# Swapping side chains in an antibody Fv against a putative zinc-finger protein

The target is a putative zinc-finger domain-containing protein from an Acidobacteriota bacterium.

Target sequence: MKSAIEHAPWQEAMDHSEAVRMQAAARYVLGELSPVLREEYEKHFFACAACAVDVQAVAAFVDNVREVLRHCASEKRRLRNF

Starting heavy (HC) and light (LC) variable domains, each numbered sequentially: VH: EVQLVESGGGLVQPGGSLRLSCAASGFTFDSPQMHWVRQAPGKGLEWVAVILIRYQQAAYADSVKGRFTISADTSKNTAYLQMNSLRAEDTAVYYCARNWNPYYRNMSYWGQGTLVTVSS VL: DIQMTQSPSSLSASVGDRVTITCRASQDIYLNLAWYQQKPGKAPKLLIYSAYRLQSGVPSRFSGSGSGTDFTLTISSLQPEDFATYYCQQNLLARQTFGQGTKVEIK

Computed backbone of the complex, before any changes:
């Protein structure tokens, strides 16, 4: 009965030490994980408080960088229109 | 434009069953999670269940475990809550909700809710 | 499960007042806390995520603070449209928990 995945317990495919060693949180947020590793990490991160903290920290950093870049692009457009 | 629309609520007797639907539009079904949250009349919010849509993995509140099943059909952009062995304390407005950004696990989109009444 | 306790259960304040609502977790949830506003007959609306971060479109008079187990939502200058019930929510892991809510009434 291999197809009953929606009722499966949240199994950890990797442990936290392995995730930190491979920089999984940063790679996950940046979209750099292979499909297989992304699946394993997403399942892990819902069960691991330390990885939840890591993902949150990286996501916050990425969001801050994106806001700066949006501002710079907006200023370039304004200057071009003058 | 992101929208979540619940349907399937109604009046049902204790011990009965009901299936709720949450139809999503305005985004792809590749967002990792969809939640159900309920609110009994005059009471606070109670988290019910989540599904990781891409992986069909679910978690449930203890109050509904074994009676409710969350599922998703990606081809229809719809999540479901199958509710069996209903009890009076399951009477509530049921909301579906999802995150915009999976990294923060917050519920940034909510439907309007659908009322389930369990009464003789 | 992680229990979330809000204080106070209700409060009354005047337009322009600074309002503070607190939320305590039964264990360390780090920054994994969100605040929601709910008006009668409507779905909840996300205000604050990651304890501190303001959701897009939310007025800057709303702010969040805290980490670990103790969290605060502050409304710096209460407006008439801020009459609502406010909920905190821990989202550390897949199983989530809401606080019991705080009803804010405008005098």
């Amino acid at each position: 009965m291999k197809s009953a995945i929606e009722h499966a317990p949240w199994q950890e495919a990797m442990d936290h030490s392995e995730a930190v060693r491979m920089q999984a949180a940063a790679r996950y947020v940046l979209g750099e994980l292979s499909p297989v590793l992304r699946e394993e990490y997403e399942k892990h991160f819902f069960a691991c408080a330390a990885c939840a903290v890591d993902v949150q920290a990286v996501a916050a950093f990425v969001d801050n960088v994106r806001e700066v870049l949006r501002h710079c692009a907006s200023e370039k457009r304004r200057l071009r229109n003058f | 434009e992101v929208q979540l629309v619940e349907s399937g609520g109604g009046l049902v007797q204790p011990g009965g069953s009901l299936r709720l639907s949450c139809a999503a539009s305005g985004f792809t079904f590749d967002s990792p999670q969809m939640h159900w949250v309920r609110q009994a009349p005059g009471k606070g919010l109670e988290w019910v269940a989540v599904i990781l849509i891409r992986y069909q993995q679910a978690a449930y509140a203890d109050s509904v475990k074994g009676r409710f099943t969350i599922s998703a059909d990606t081809s229809k952009n719809t999540a479901y809550l199958q509710m069996n062995s209903l009890r009076a304390e399951d009477t509530a407005v049921y909301y579906c909700a999802r995150n915009w950004n999976p990294y923060y696990r917050n519920m940034s989109y909510w439907g309007q809710g659908t009322l389930v009444t369990v009464s003789s | 499960d992680i229990q979330m306790t809000q204080s106070p259960s209700s409060l009354s304040a005047s337009v322009g007042d600074r309002v503070t609502i607190t939320c305590r977790a039964s264990q360390d949830i780090y920054l994994n806390l969100a605040w929601y506003q709910q008006k009668p007959g409507k779905a909840p609306k996300l205000l604050i995520y990651s304890a501190y971060r303001l959701q897009s479109g939310v007025p800057s008079r709303f702010s969040g603070s805290g980490s670990g187990t103790d969290f605060t939502l502050t409304i710096s200058s209460l407006q008439p449209e801020d009459f609502a019930t406010y909920y905190c929510q821990q989202n550390l892991l897949a199983r989530q928990t809401f606080g019991q809510g705080t009803k804010v009434e405008i005098k």

Every structure and outcome here is a computer prediction, and none has been confirmed by experiment.

## 1. LC S50T

The first swap adds a methyl group to LC Ser50 in CDR-L2. The starting design has no reliably modelled position on the target, so the serine has no known partner.

Predicted binding after S50T is, tentatively, unchanged. The placement stays uncertain, and the starting design remains the current lead.

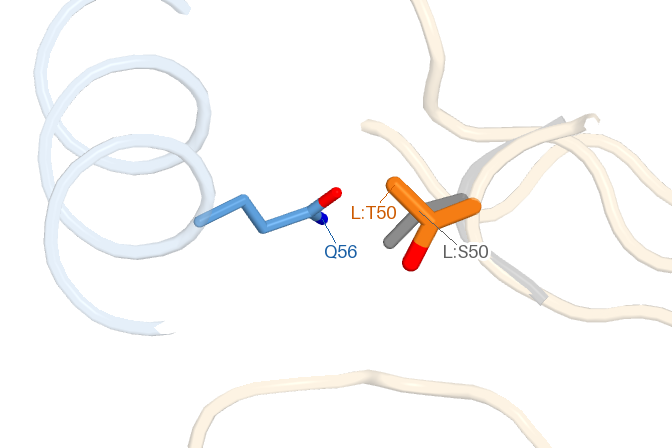
LC S50T near target Gln56, with the old side chain in gray, the new one in orange and target residues in blue. Here and below, any dashes link polar atoms that lie close in one sampled model; the description keeps to bonds found in a majority of the models.

## 2. LC Y30F

This swap removes the hydroxyl from LC Tyr30 in CDR-L1, whose contacts are likewise unknown.

In this binder, Y30F is not expected to alter binding. The antibody still has no settled orientation, so we learn little about the hydroxyl, and tyrosine stays.

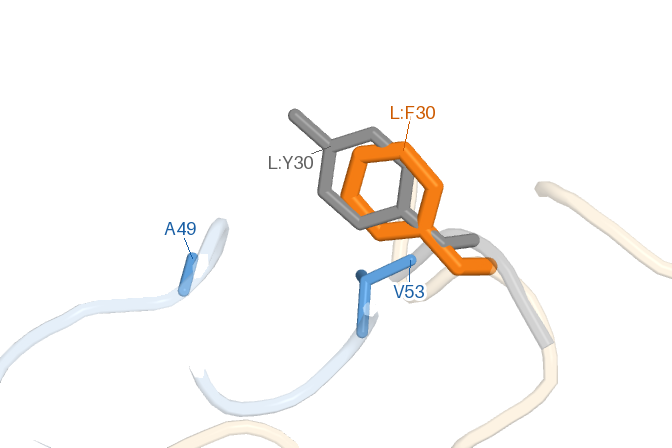
LC Y30F with target Ala49 and Val53.

## 3. LC L31Q

Next door, hydrophobic LC Leu31, also without an assigned partner, becomes polar glutamine.

The predicted verdict on L31Q is neutral for binding. With the complex still ill defined, there are no contacts to interpret. The swap is dropped.

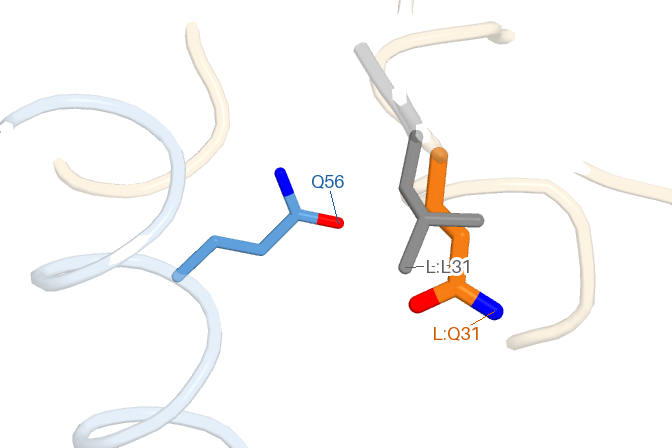
LC L31Q with target Gln56.

## 4. LC N32M

LC Asn32, another CDR-L1 residue with no dependable contacts, trades its short amide for the longer, flexible side chain of methionine.

Relative to the current lead, N32M seems to favor complex formation in the model. A defined arrangement emerges, with Met32 resting against target Ala52 and Gln56, one helical turn apart. A pliable nonpolar chain probably suits this surface, covering the alanine's methyl group and the glutamine's carbon stem without burying an amide of its own. This design becomes the current lead.

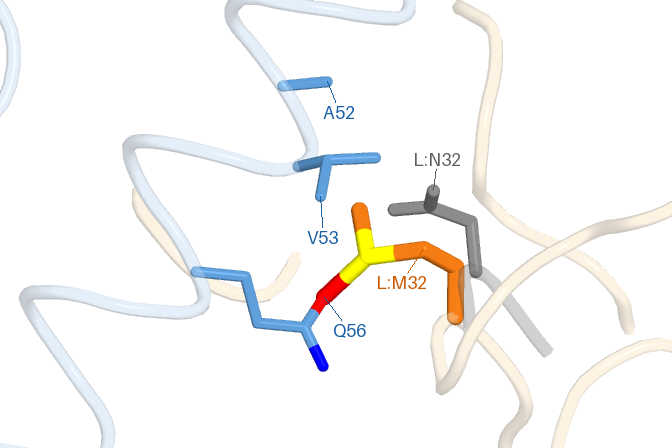
LC N32M with target Ala52, Val53 and Gln56.

## 5. LC A94T

In CDR-L3, LC Ala94 lies against target Phe46. Threonine adds a hydroxyl and a methyl group at this position.

The A94T variant's predicted grip on the target is far tighter than before. Thr94 keeps the contact with Phe46 and also hydrogen-bonds to its backbone. Elsewhere, HC Ser31 gains a hydrogen bond to target Glu42, and HC Arg105 settles against target Ala52.

Backbone carbonyls near the end of a helix often lack partners, and threonine can supply one while keeping a nonpolar face for its neighbors. That pairing plausibly helps seat both antibody chains. The swap joins N32M in the current lead.

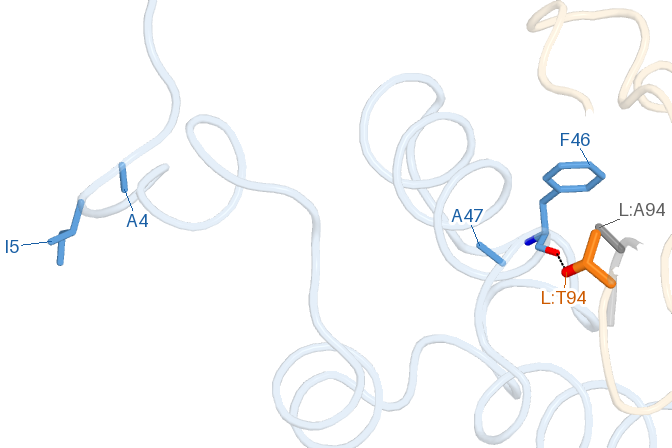
LC A94T with target Ala4, Ile5, Phe46 and Ala47.

## 6. HC A58T

The same substitution is now made in CDR-H2, where HC Ala58 only grazes target Phe46.

Computed binding after A58T appears unchanged. Thr58 is just as marginal a contact and forms no hydrogen bond with the target. A hydroxyl presumably helps only when a partner is within reach. The current lead stands.

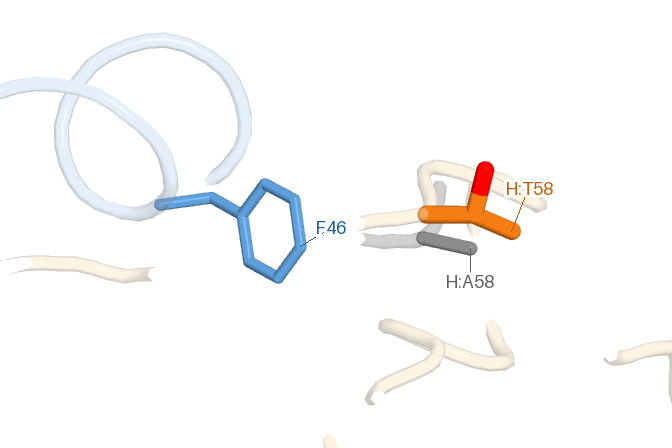
HC A58T with target Phe46.

## 7. LC S50T

This swap returns in a defined complex, where LC Ser50 hydrogen-bonds to target Gln56.

Here S50T makes no real difference to predicted binding. Threonine preserves the hydrogen bond and adds some packing against Gln56. Either small hydroxyl residue seems adequate, and serine is retained.

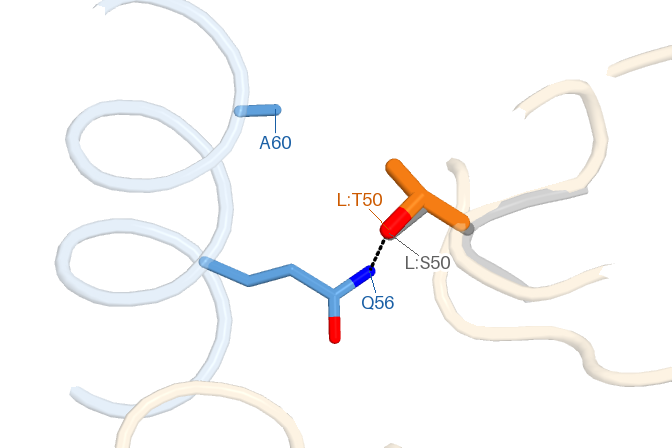
LC S50T with target Gln56 and Ala60.

## 8. LC Y52M

LC Tyr52 in CDR-L2 brushes target Ala60 and Asn64. The swap replaces its ring with methionine.

As modelled, Y52M is neutral for binding. Met52 makes no lasting contact with the target, which suggests that the tyrosine's light touch contributes little. The swap is not kept.

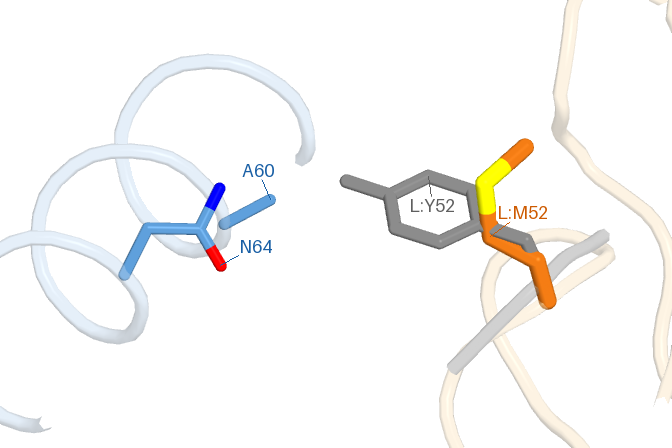
LC Y52M with target Ala60 and Asn64.

## 9. HC L52N, A58T and N101S

Three swaps arrive together. In CDR-H2, HC Leu52 leans on target Phe46 and HC Ala58 skims it. HC Asn101, in CDR-H3, has no regular partner on the target.

Against the current lead, the combination is predicted to favor complex formation. The swapped positions behave much as before: Asn52 lies against Phe46, Thr58 skims it, and Ser101 stays clear of the target. The differences lie elsewhere. HC Gln57 gains a hydrogen bond to the backbone of target Lys43, and HC Arg54 is no longer close to the like charge of target Arg38, although HC Ser31 loses its bond to target Glu42.

A small repositioning of CDR-H2 could explain the gain, but no single swap can take the credit. A58T alone was neutral, and the other two are untested separately. All three enter the current lead.

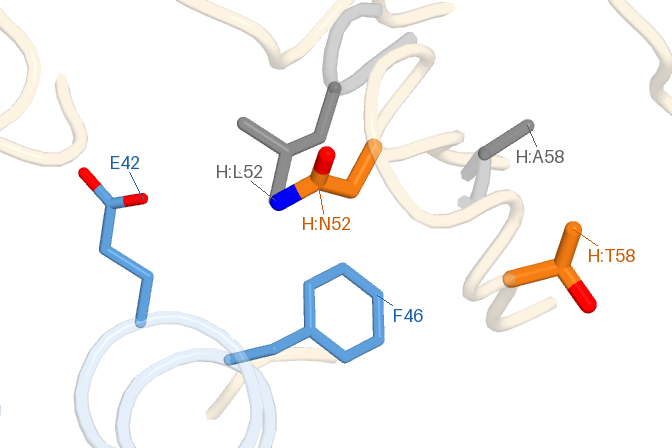
HC L52N and A58T with target Glu42 and Phe46.

## 10. LC Y52N

In the current lead, LC Tyr52 hydrogen-bonds to target Asn64. This swap puts a much shorter polar side chain in its place.

The Y52N variant's modelled grip is neither tighter nor looser. Asn52 loses steady contact with the target, so the hydrogen bond appears dispensable, perhaps because water can replace it at the edge of the interface. Tyrosine stays.

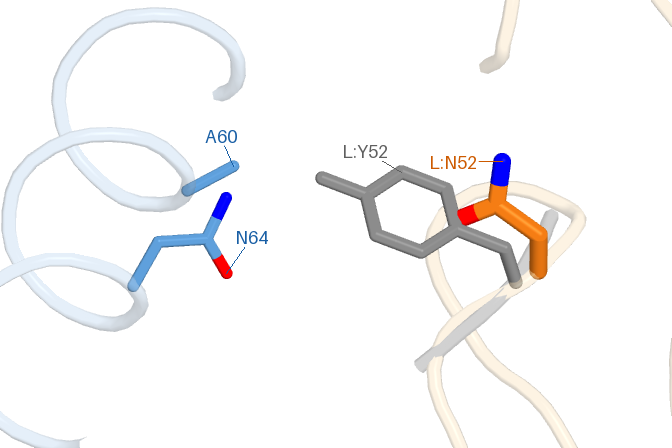
LC Y52N with target Ala60 and Asn64.

## 11. LC Y30N

LC Tyr30 sits against target Val53, and the swap exchanges its aromatic ring for a small amide.

Binding after Y30N is provisionally predicted to be unchanged. Asn30 still meets Val53, so this contact apparently does not need a large ring. The current lead is kept.

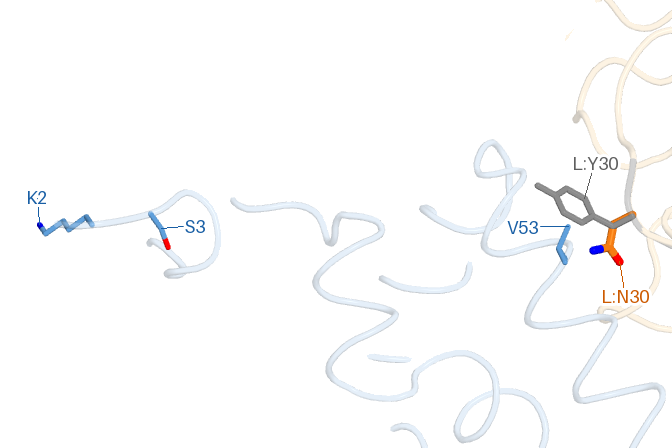
LC Y30N with target Lys2, Ser3 and Val53.

## 12. HC Q56G with LC Y30N and R95T

Y30N is repeated at the contact with target Val53, alongside swaps at HC Gln56 in CDR-H2 and LC Arg95 in CDR-L3. Neither of those two residues consistently touches the target.

In this binder, the trio leaves expected binding about where it was. LC Asn30 again meets Val53, while HC Gly56 and LC Thr95 remain out of contact. Trimming unengaged side chains seems to cost little, even when a positive charge goes with them. None of the swaps is carried forward.

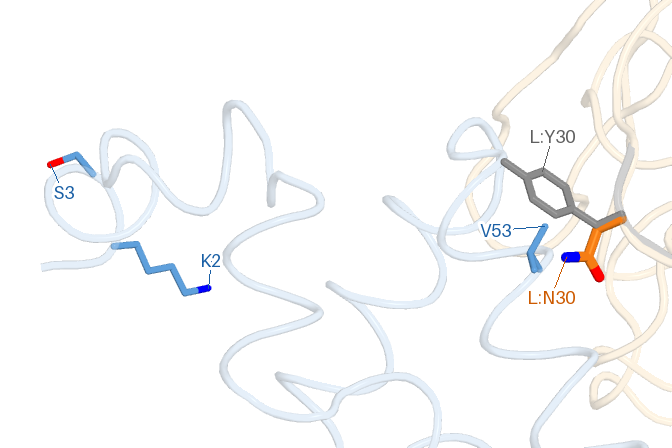
LC Y30N with target Lys2, Ser3 and Val53.

## 13. HC T58R and A59Y with LC L92G

HC Thr58 and Ala59, both at the fringe of target Phe46, become much larger. Meanwhile LC Leu92 in CDR-L3, which covers target Ala49, loses its side chain.

The predicted verdict is strongly destabilizing for binding. HC Tyr59 now presses against Phe46, but HC Arg58 finds no stable partner, and LC Gly92 only skirts target Ala49 and Ala52. HC Arg54 moves back near target Arg38. LC Ser50 loses its packing with target Gln56, and LC Tyr52 its bond to target Asn64.

Removing leucine may leave a hydrophobic gap and loosen the loop carrying LC Thr94, while extra bulk in CDR-H2 may shift the fit. These explanations cannot be separated here. The current lead stands.

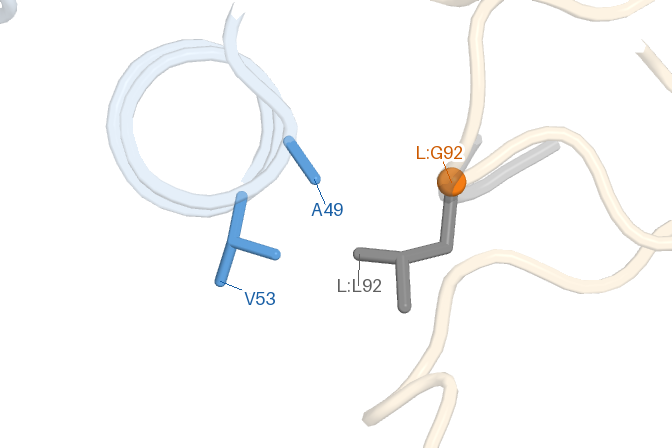
LC L92G with target Ala49 and Val53.

## 14. HC Q33Y, Q57L and Y104I

Each heavy-chain CDR receives a swap. HC Gln33 touches target Phe46. HC Gln57 lies along target Lys43 and Phe46 and hydrogen-bonds to the Lys43 backbone. HC Tyr104 rests on target Gln56 and Ala59, with hydrogen bonds to target Asp63 and the backbone of Ala59 and Ala60.

Relative to the current lead, this set seems to disfavor the modelled complex. Tyr33 still touches Phe46, and Leu57 keeps the packing but cannot make the side-chain hydrogen bond. Ile104 retains only a glancing contact with Gln56. Once more, HC Arg54 nears target Arg38 and LC Tyr52 lets go of target Asn64.

Isoleucine has neither tyrosine's reach nor its hydroxyl, making Y104I a plausible contributor, though the other swaps may share the blame. The set is discarded.

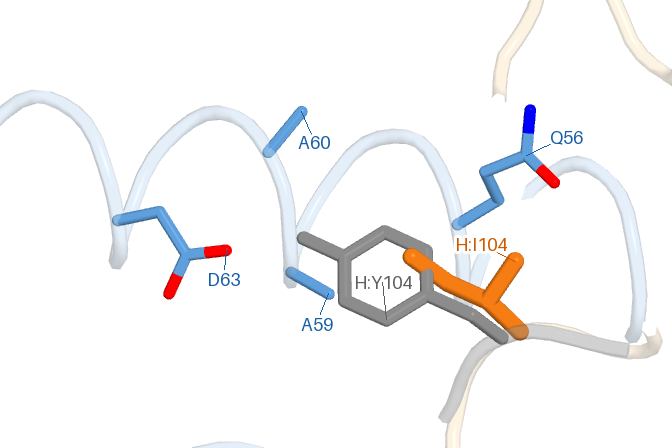
HC Y104I with target Gln56, Ala59, Ala60 and Asp63.

## 15. HC Q33L

HC Gln33, the CDR-H1 neighbor of target Phe46, now changes alone, to leucine.

The Q33L variant is expected to hold the target about as firmly as before. Leu33 maintains the contact, suggesting that the amide is not essential and that added hydrophobicity brings no clear reward. Glutamine remains.

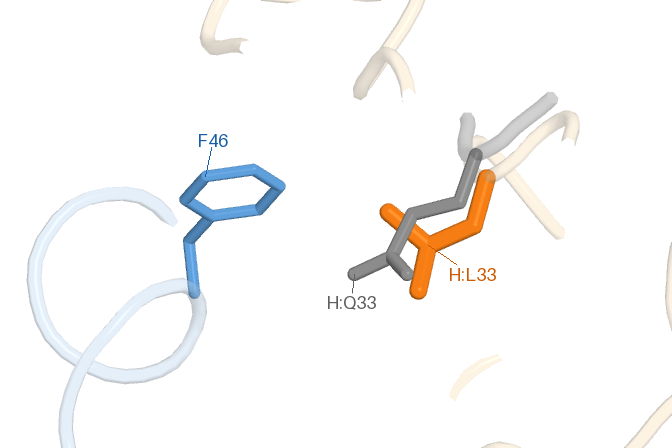
HC Q33L with target Phe46.

## 16. HC N99T, M107L and S108G

These swaps affect HC Asn99, Met107 and Ser108, toward the base of CDR-H3. None of them holds a contact with the target.

Predicted binding after the three swaps looks unchanged. The new residues also stay off the target, but other contacts shift. HC Arg105 trades its packing on target Ala52 for target Phe45, HC Arg54 loses a salt bridge with target Glu42, and LC Ser50 no longer nestles against target Gln56. The contacts do not explain why these losses cost so little. The swaps are not adopted.

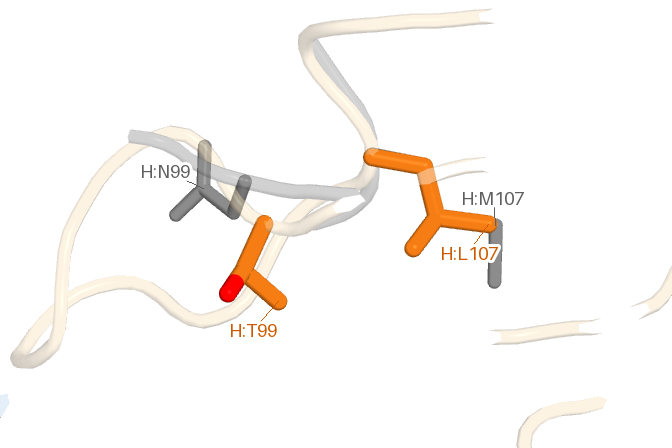
HC N99T and M107L, with no target residue close enough to be drawn.

## What this target wants from a binder

The best design overall is design 9, carrying LC N32M and A94T with HC L52N, A58T and N101S. Its predicted binding is far better than that of the start, though the modelled interface is only moderately certain.

Final sequences: VH: EVQLVESGGGLVQPGGSLRLSCAASGFTFDSPQMHWVRQAPGKGLEWVAVINIRYQQTAYADSVKGRFTISADTSKNTAYLQMNSLRAEDTAVYYCARNWSPYYRNMSYWGQGTLVTVSS VL: DIQMTQSPSSLSASVGDRVTITCRASQDIYLMLAWYQQKPGKAPKLLIYSAYRLQSGVPSRFSGSGSGTDFTLTISSLQPEDFATYYCQQNLLTRQTFGQGTKVEIK

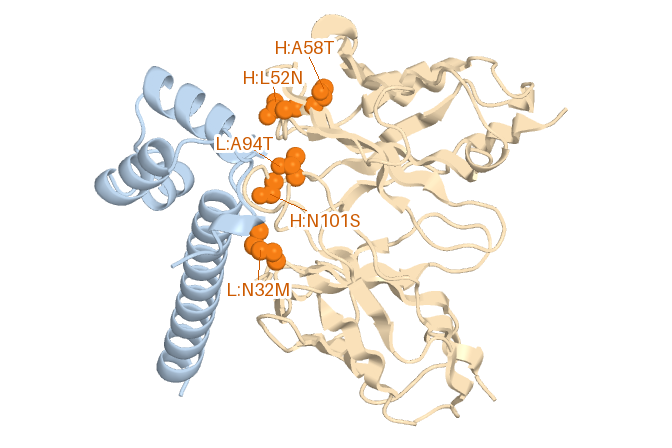
The whole final complex, with the target in pale blue, the binder in pale orange and side chains that differ from the start as orange spheres.

The predictions favor a binder that surrounds target Phe46 and satisfies the nearby backbone. HC Gln33, Val50, Asn52 and Gln57 gather around that residue, while HC Arg105 and LC Thr94 hydrogen-bond to its backbone. A small hydroxyl-bearing side chain at LC 94 is one of the two best-supported preferences. The other is a flexible nonpolar side chain at LC 32, where methionine covers target Ala52, Val53 and Gln56.

Other preferences rest on modelled contacts or combined swaps. They point to a hydrophobic residue at LC 92 over target Ala49, a hydrogen-bonding residue at HC 57 for the target Lys43 backbone, and tyrosine at HC 104 to reach target Asp63. HC Tyr103, beside target Tyr28 and Val29, and HC Tyr55 and Arg54, at target Glu42, also contribute contacts but are never varied.

LC 30, 50 and 52 and HC 33 tolerate the single swaps tried, without predicted gain. The predictions argue against pairing extra bulk at HC 58 and 59 with glycine at LC 92, and against the combination that strips hydrogen bonds from HC 57 and 104. Both also bring HC Arg54 near target Arg38, a meeting of like charges that is probably best avoided.